# Side-chain swaps in a nanobody designed against a halobacterial iron-dependent repressor

The target is an iron-dependent repressor from Halobacteria: MTGASHYLLVLYLAEQRGSPPISPGHVADAVDRSPAATTEMLQRLEADGYLTYEPYDGATLTAEGRATAEELSETYDTLSRFFQDVFGLEEYESEAMELAGTVSPTVVDRLASTLLADTDDPSEDTEQSLSSAQSDSR

The starting binder is a nanobody, numbered sequentially rather than by an antibody scheme: QVQLQESGGGLVQPGGSLRLSCAASGFIFSMNSFRWYRQAPGEEREFVAFISSSGSRPNYADSVKGRFTISRDNGKNTLYLQMNSLKPEDTAVYFCVAADSNLDRSWGQGTQVTVSS

Modelled complex:
């Protein structure tokens, strides 16, 4: 997952577990980017009004940043439950995180509807949508 | 090209109401989240309200909670801000702001709201 949305989601989730500001080291680890790349993105997001960034303390979401990230969080929660409940993945949270910041909320809603409509047709050649594709179940 | 045009501003007495509209074109309206910002003379732009691309879970600045309501009509490609119980401190230019999934922003030109007796 890359891009500005991933950073907002990571910050939102971190704020749910602890108190802001969220350290830039935590953010860099969570988005799997260098400290330099992380700082550049945090500064861009601050300039755009999504967060405040203090170099020694870290980042705090603004009201707008938090509201934006909340929609991403809903996508993340939906994907997590789908991977856990439908696919039975052990690492469902990691898989949901990889997809949430890459796919728009509208596309996730469409994909969920399509996959639910298509899950009754095991002959469909869309093994890429199921992590058990190495078993040739499709 | 993304185009946003606000309307509905004007002069209103304290305690009055206004409804702002923002007509949008040049992009897929339903795939964007929207915001209202405002800017009083000599001040920085201030976040007012947010509505997600799905239309669920609007969010508001504390100063307007309970008085302002953001909504969207995807059939008309139009964003709204219903402003009730207006106060003199609500006087500002109000901007419609769209953001795509990459958080790239497009701003309207603004509409003036003046709350004065």
């Amino acid at each position: 997952m890359t891009g500005a949305s991933h950073y907002l989601l990571v910050l939102y989730l971190a704020e749910q577990r602890g108190s802001p500001p969220i350290s830039p080291g935590h953010v860099a680890d969570a988005v799997d980017r260098s400290p330099a790349a992380t700082t550049e993105m945090l500064q861009r997001l601050e300039a755009d009004g999504y967060l405040t960034y203090e170099p020694y303390d870290g980042a705090t979401l603004t009201a707008e940043g938090r509201a934006t990230a909340e929609e991403l969080s809903e996508t993340y929660d939906t994907l997590s439950r789908f991977f856990q409940d439908v696919f039975g993945l052990e690492e469902y949270e990691s898989e949901a995180m990889e997809l949430a910041g890459t796919v728009s909320p509208t596309v996730v809603d469409r994909l969920a509807s399509t996959l639910l409509a298509d899950t009754d047709d095991p002959s469909e050649d869309t093994e890429q949508s199921l992590s058990s594709a190495q078993s040739d179940s499709r | 090209q993304v185009q946003l045009q606000e309307s509905g501003g004007g002069l209103v007495q304290p305690g009055g109401s206004l409804r702002l509209s923002c007509a949008a074109s040049g992009f897929i309206f339903s795939m964007n989240s929207f915001r209202w910002y405002r800017q009083a003379p000599g001040e920085e732009r201030e976040f007012v309200a947010f509505i997600s691309s799905s239309g669920s879970r609007p969010n508001y600045a504390d100063s307007v909670k309970g008085r302002f309501t953001i909504s969207r009509d995807n059939g008309k490609n139009t964003l709204y801000l219903q402003m009730n119980s207006l106060k003199p401190e609500d006087t500002a230019v109000y901007f419609c702001v769209a953001a795509d999934s990459n958080l790239d922003r497009s701003w309207g030109q603004g509409t003036q709201v003046t709350v004065s007796s």

All structures are computed, and calculation rather than experiment decides whether a swap strengthens, weakens or maintains binding.

## Glycine in place of Phe50

With glycine in place of Phe50 in the binder's CDR2, predicted affinity decreases sharply. The phenyl ring originally rests against Ala67 and Thr68 on a target helix, and without it the binder cannot be placed reliably. Glycine probably leaves this patch uncovered and may also loosen the backbone. The starting design remains the incumbent, the best design so far and the parent of the next mutant.

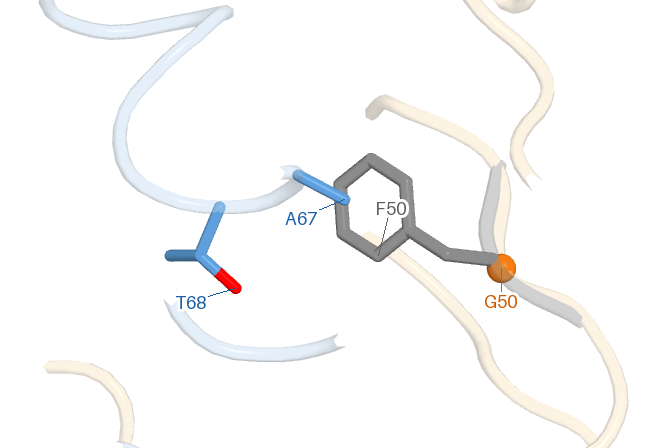
Glycine in place of Phe50, laid onto the earlier pose beside target Ala67 and Thr68, with the old side chain gray, the new residue orange and target residues blue. Throughout, dashed lines are the polar contacts of just the one model drawn; the text follows the consensus of the predictions, so the two can differ.

## Phenylalanine in place of Leu103

Phenylalanine in place of Leu103, in CDR3, causes a large decrease in predicted affinity and is discarded. The leucine nestles among target Ala4, Leu8 and Tyr50, whereas the mutant has no dependable binding pose. Both side chains are hydrophobic, so the likely problem is the ring's size or shape.

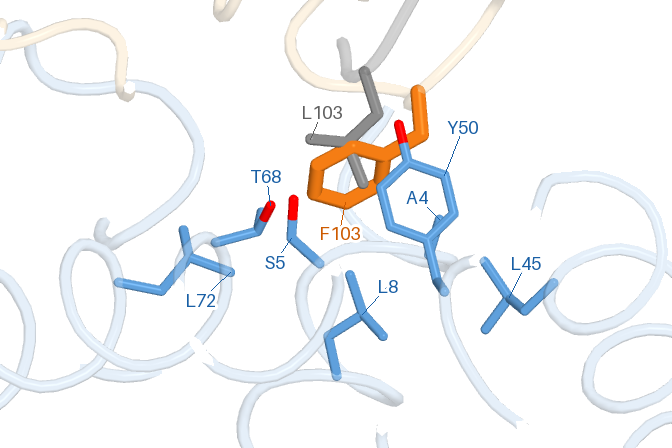
Phenylalanine in place of Leu103, among target residues including Ala4, Leu8 and Tyr50.

## Asparagine in place of Asp104

Predicted affinity is essentially unchanged by asparagine in place of Asp104 in CDR3, and the incumbent stands. Either residue only grazes target Arg44, which suggests that the negative charge contributes little in this design.

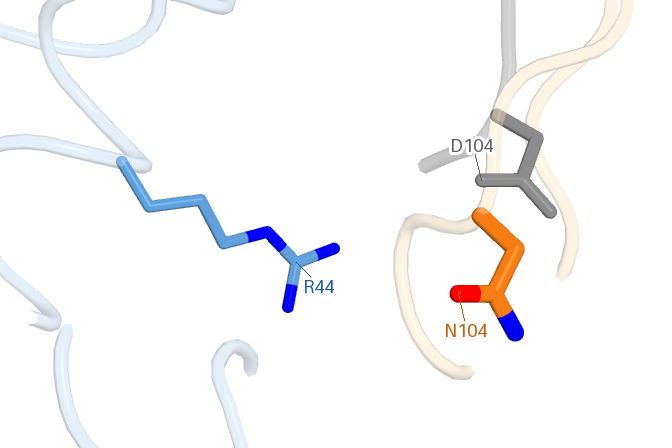
Asparagine in place of Asp104, beside target Arg44.

## Threonine in place of Ile28 and histidine in place of Ser101

This mutant has threonine in place of Ile28 in CDR1 and histidine in place of Ser101 in CDR3, and predicted affinity stays about level. Position 28 makes no lasting contact before or after. His101 keeps the serine's backbone hydrogen bond to target Ser5 and also leans on target Thr102, without evident net benefit. Neither swap is kept.

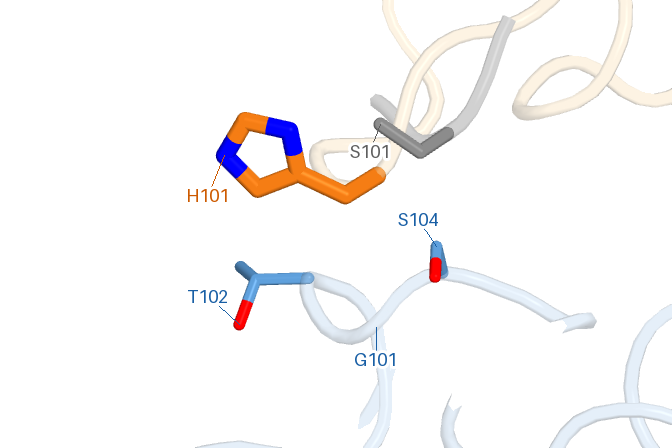
Histidine in place of Ser101, near target Gly101, Thr102 and Ser104.

## Glutamate in place of Arg35 and threonine in place of Asp104

Combining glutamate in place of Arg35 in CDR1 with threonine in place of Asp104 in CDR3 decreases predicted affinity steeply. In the incumbent, Arg35 lies against target Glu64, forms a salt bridge with it and hydrogen-bonds to target Thr68, while Asp104 is peripheral. The mutant yields no trustworthy complex and is dropped. Repulsion between the new glutamate and Glu64 is a plausible cause, although the pairing does not isolate it.

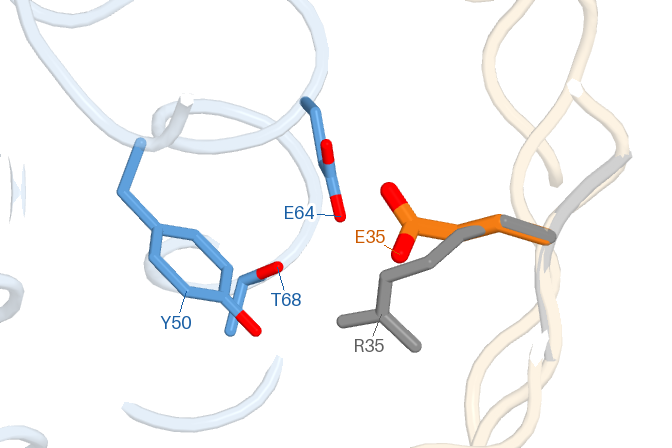
Glutamate in place of Arg35, overlaid on the earlier pose with target Tyr50, Glu64 and Thr68.

## Histidine in place of Phe50 and methionine in place of Arg105

Histidine in place of Phe50 in CDR2, together with methionine in place of Arg105 in CDR3, greatly decreases predicted affinity, so the incumbent stays. Arg105 hydrogen-bonds to the backbone of target Asp48, lies against and hydrogen-bonds to target Tyr50, and pairs with target Glu64. Methionine cannot reproduce these polar interactions, and histidine offers target Ala67 and Thr68 a smaller, more polar ring. The mutant's placement is uncertain, and either swap could be responsible.

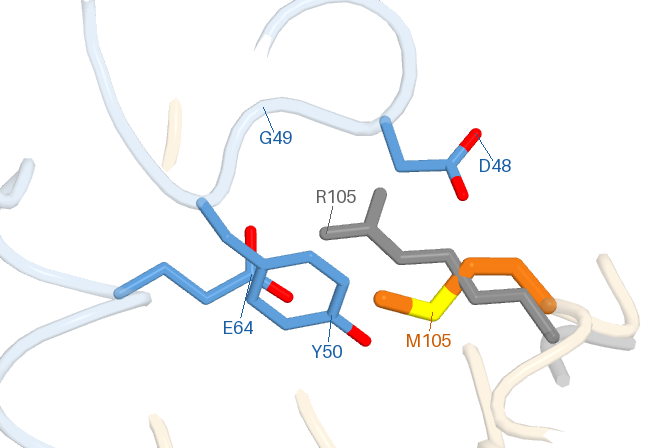
Methionine in place of Arg105, overlaid on the earlier pose with target Asp48, Gly49, Tyr50 and Glu64.

## Threonine in place of Phe50 and histidine in place of Arg57

When CDR2 carries threonine in place of Phe50 and histidine in place of Arg57, predicted affinity decreases. Thr50 only brushes target Ala67, where the ring covered both Ala67 and Thr68. His57 still meets target Glu74 but lacks the arginine's salt bridges to Glu70 and Glu74. Binder Arg35 also shifts its hydrogen bond from target Thr68 to target Tyr50. Lost packing and lost charge pairing may both contribute, and neither swap is retained.

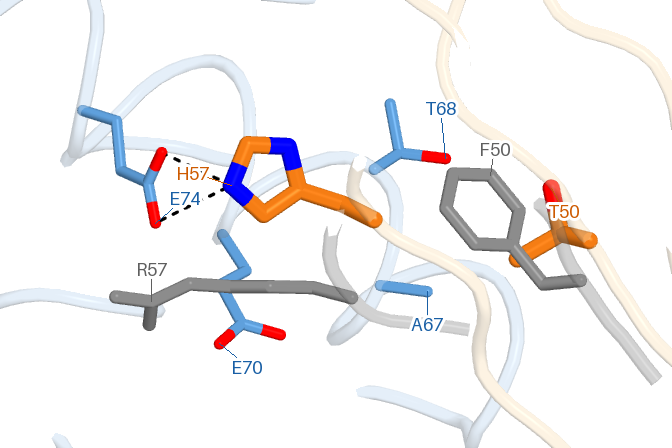
Threonine in place of Phe50 and histidine in place of Arg57, facing target Ala67, Thr68, Glu70 and Glu74.

## Tryptophan in place of Phe50

Tryptophan in place of Phe50 leaves predicted affinity much as it was. The indole covers target Ala67 and Thr68 as before and adds a hydrogen bond to Thr68. Elsewhere, binder Asn102 gains contact with target Thr2, while binder Ser52 no longer rests on target Glu71. A large aromatic face seems to be what matters here, and the incumbent keeps its phenylalanine.

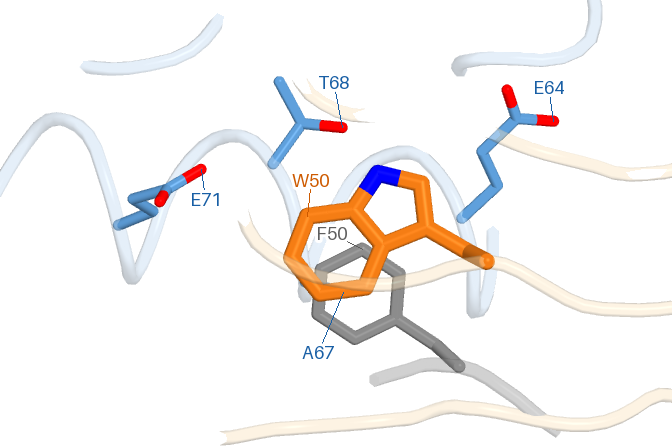
Tryptophan in place of Phe50, with target Glu64, Ala67, Thr68 and Glu71.

## Proline in place of Ser33 and aspartate in place of Ala99

With proline in place of Ser33 in CDR1 and aspartate in place of Ala99 in CDR3, predicted affinity decreases sharply, and the mutant is set aside. Ser33 only skims target Glu71, as Ala99 does target Tyr50, and no reliable pose emerges for the mutant, so the contacts do not explain the loss. Proline might distort the loop, or aspartate might bury an unpaired charge.

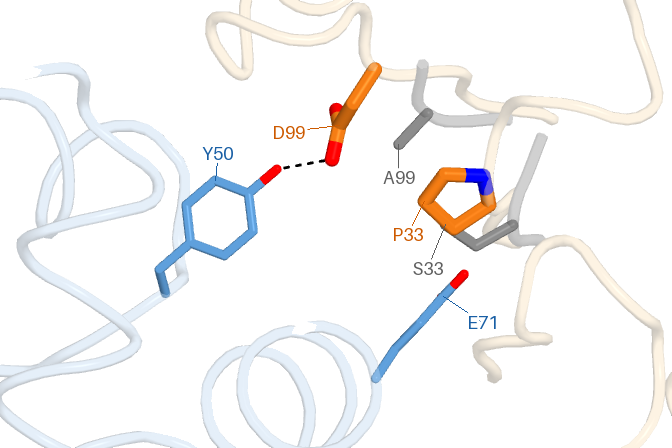
Proline in place of Ser33 and aspartate in place of Ala99, near target Tyr50 and Glu71.

## Aspartate in place of Met31 and leucine in place of Ser101

With aspartate in place of Met31 in CDR1 and leucine in place of Ser101 in CDR3, predicted affinity increases, and this mutant becomes the incumbent. Met31 hardly reaches target Ser104, whereas Asp31 sits against target Pro105 and hydrogen-bonds to Thr106. Binder Ser53 also settles onto Pro105, and Leu101 preserves the backbone hydrogen bond to target Ser5. A short hydrogen-bond acceptor plausibly suits this hydroxyl-rich start of a helix, but the gain belongs to the pair.

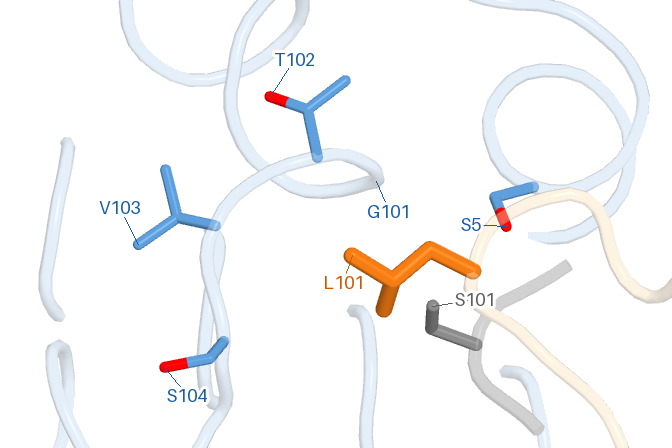
Leucine in place of Ser101, with target Ser5 and the stretch from Gly101 to Ser104.

## Alanine in place of Ser53

Alanine in place of Ser53 in CDR2 makes no appreciable difference to predicted affinity and is not adopted. The side-chain hydrogen bond to target Glu71 disappears, but the backbone bond to it and the contact with target Pro105 survive. Binder Ser54 gains a backbone hydrogen bond to Glu71, which may compensate for the missing hydroxyl.

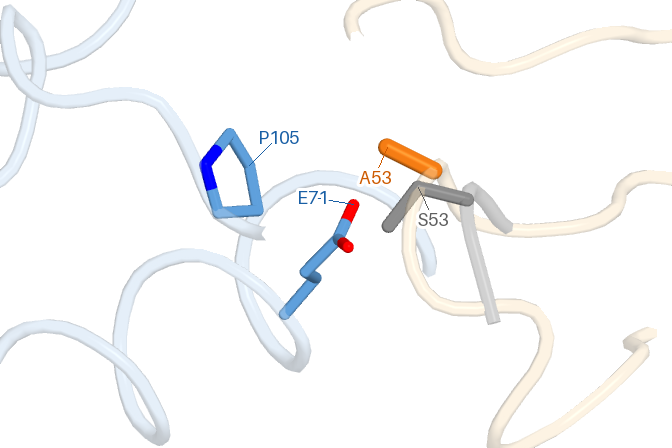
Alanine in place of Ser53, beside target Glu71 and Pro105.

## Valine in place of both Asp31 and Leu103

Valine in place of both Asp31 in CDR1 and Leu103 in CDR3 brings a large decrease in predicted affinity, leaving the incumbent in place. No convincing complex is obtained. Val31 cannot supply the aspartate's hydrogen bond to target Thr106, and Val103 may be too short to fill the space among target Ala4, Leu8 and Tyr50. Their effects cannot be separated.

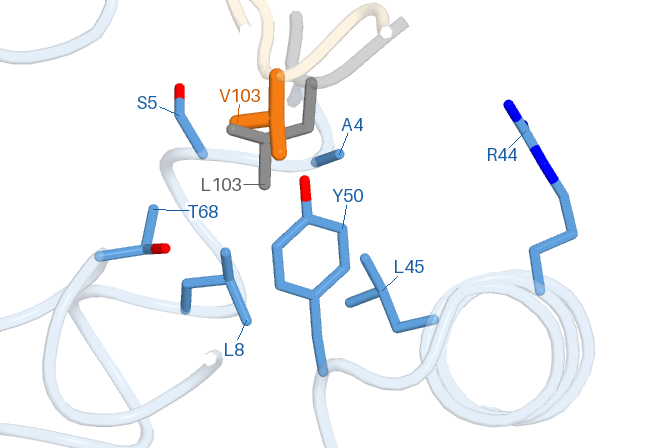
Valine in place of Leu103, among target residues including Ala4, Leu8 and Tyr50.

## Glutamate in place of Ser30 and serine in place of Asn102

This mutant carries glutamate in place of Ser30 in CDR1 and serine in place of Asn102 in CDR3, and predicted affinity holds roughly steady. Position 30 loses a faint contact with target Thr106. Asn102 lies against target Met1 and makes a backbone hydrogen bond to target Arg44, whereas Ser102 merely grazes Ala4 and Arg44. These contacts appear to carry little weight, and neither swap goes forward.

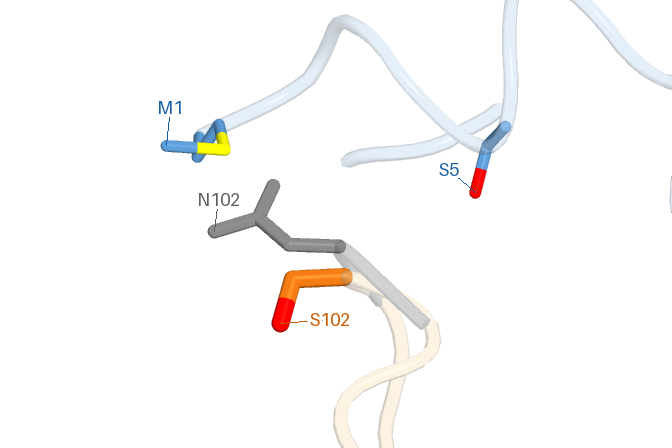
Serine in place of Asn102, near target Met1 and Ser5.

## Arginine in place of Ser56 and threonine in place of Asn59

Arginine in place of Ser56 and threonine in place of Asn59, both in CDR2, together increase predicted affinity and enter the incumbent. Ser56 has no persistent partner, while Arg56 just reaches target Glu74. Thr59 extends the asparagine's contact with target Ala67 to Ala63 as well. Positive charge near an acidic patch and a methyl group near alanines could each help, though neither is tested alone.

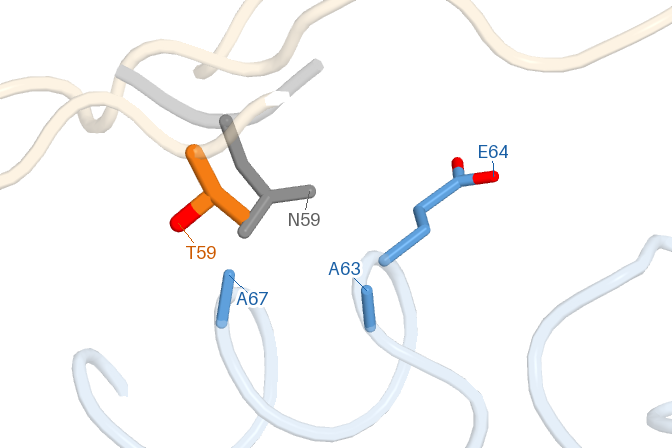
Threonine in place of Asn59, facing target Ala63, Glu64 and Ala67.

## Threonine in place of Ser52

Threonine in place of Ser52 in CDR2 decreases predicted affinity and is discarded. The serine touches target Glu71 only lightly, whereas threonine presses against both Ala67 and Glu71. However, binder Arg35 loses its hydrogen bond to target Thr68. The added methyl group may crowd the helix enough to disturb a more valuable interaction nearby.

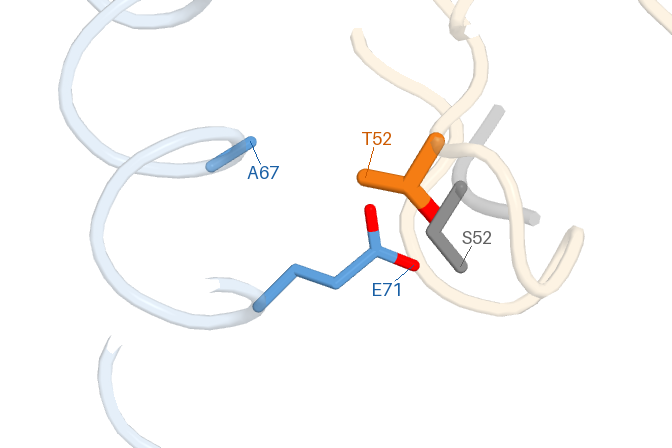
Threonine in place of Ser52, beside target Ala67 and Glu71.

## Phenylalanine in place of Arg105

With phenylalanine in place of Arg105 in CDR3, predicted affinity decreases, so the incumbent stands. The arginine's polar links to target Asp48, Tyr50 and Glu64 give way to a glancing contact with Tyr50, and the binder shifts. Its Leu101 now meets target Glu71 and Leu72, but its Arg35 loses packing against Glu64 and its Leu103 against Leu8. The cation at position 105 probably helps hold the binder in register.

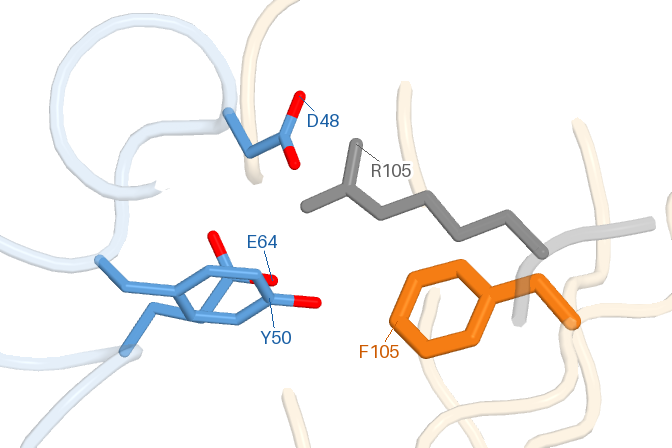
Phenylalanine in place of Arg105, with target Asp48, Tyr50 and Glu64.

## Lysine in place of Arg105

Lysine in place of Arg105 increases predicted affinity and is carried forward. It retains the hydrogen bond to the target's Asp48 backbone, the contact with Tyr50 and the salt bridge to Glu64, while giving up packing against Asp48 and the hydrogen bond to Tyr50. Binder Asn102 gains a backbone hydrogen bond to target Arg44. The contacts do not fully explain the improvement, though the smaller cation may let CDR3 settle more comfortably.

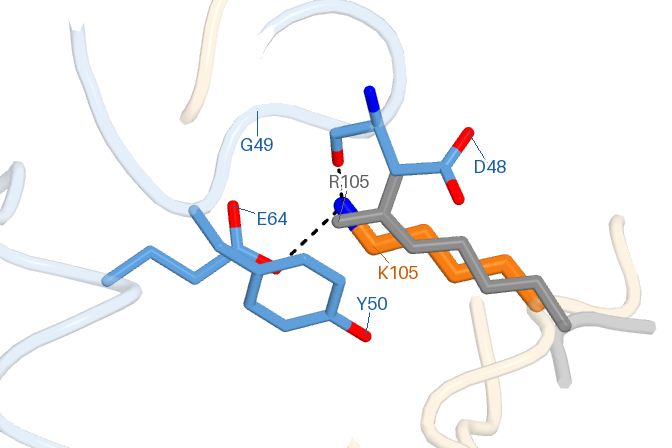
Lysine in place of Arg105, with target Asp48, Gly49, Tyr50 and Glu64.

## Alanine in place of Asp31 and isoleucine in place of Asn102

Pairing alanine in place of Asp31 in CDR1 with isoleucine in place of Asn102 in CDR3 decreases predicted affinity, and both swaps are dropped. In the incumbent, Asp31 hydrogen-bonds to target Ser104 and Thr106, whereas Ala31 only skims these residues and Pro105. Ile102 keeps the backbone bond to target Arg44. The lost carboxylate is therefore the likelier cause, although a cost from isoleucine cannot be excluded.

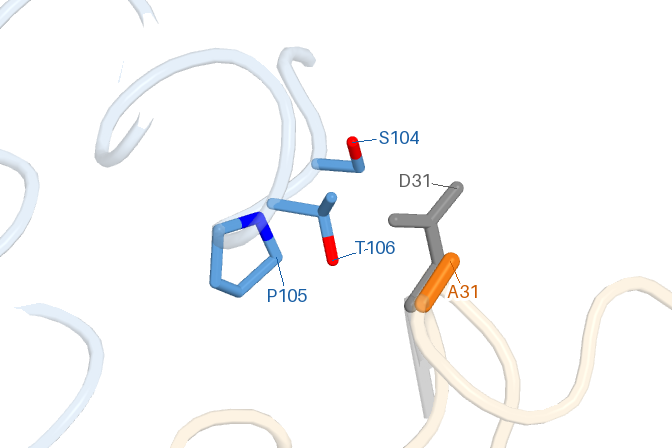
Alanine in place of Asp31, near target Ser104, Pro105 and Thr106.

## The resulting design and what the predictions favor

The best design overall combines aspartate in place of Met31, arginine in place of Ser56, threonine in place of Asn59, leucine in place of Ser101 and lysine in place of Arg105. Its predicted affinity is far above that of the starting design, and its interface is modelled with confidence.

Its sequence is: QVQLQESGGGLVQPGGSLRLSCAASGFIFSDNSFRWYRQAPGEEREFVAFISSSGRRPTYADSVKGRFTISRDNGKNTLYLQMNSLKPEDTAVYFCVAADLNLDKSWGQGTQVTVSS

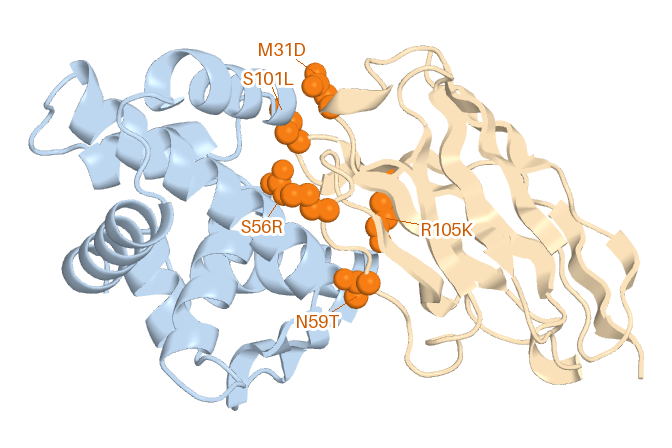
The whole final complex, with the target pale blue, the binder pale orange and side chains that differ from the start as orange spheres.

The predictions favor a binder that joins well-fitted nonpolar contacts to positive charges facing the target's acidic helix. Binder position 50 calls for a large aromatic, phenylalanine or tryptophan, over target Ala67 and Thr68, with Thr59 covering target Ala63 and Ala67 nearby. Position 103 favors leucine among target Ala4, Leu8 and Tyr50. Target Glu64 is paired with binder Arg35 and a cation at 105, preferably lysine, and flanked by framework Tyr37 and Phe47. Farther along the helix, binder Arg57 and Arg56 form salt bridges with target Glu70 and Glu74 respectively.

Beyond that helix, an acceptor such as aspartate at binder position 31 appears to suit target Ser104 and Thr106. Binder positions 53, 101 and 102 make backbone hydrogen bonds and seem more tolerant of side-chain changes. The predictions argue against removing the ring at 50, adding bulk at 52 or 103, or putting a neutral hydrophobic residue at 105. Less certainly, because the evidence comes from paired swaps, they also disfavor an acid at 35 or 99, proline at 33, histidine at 57, valine at 103 and a nonpolar side chain at 31.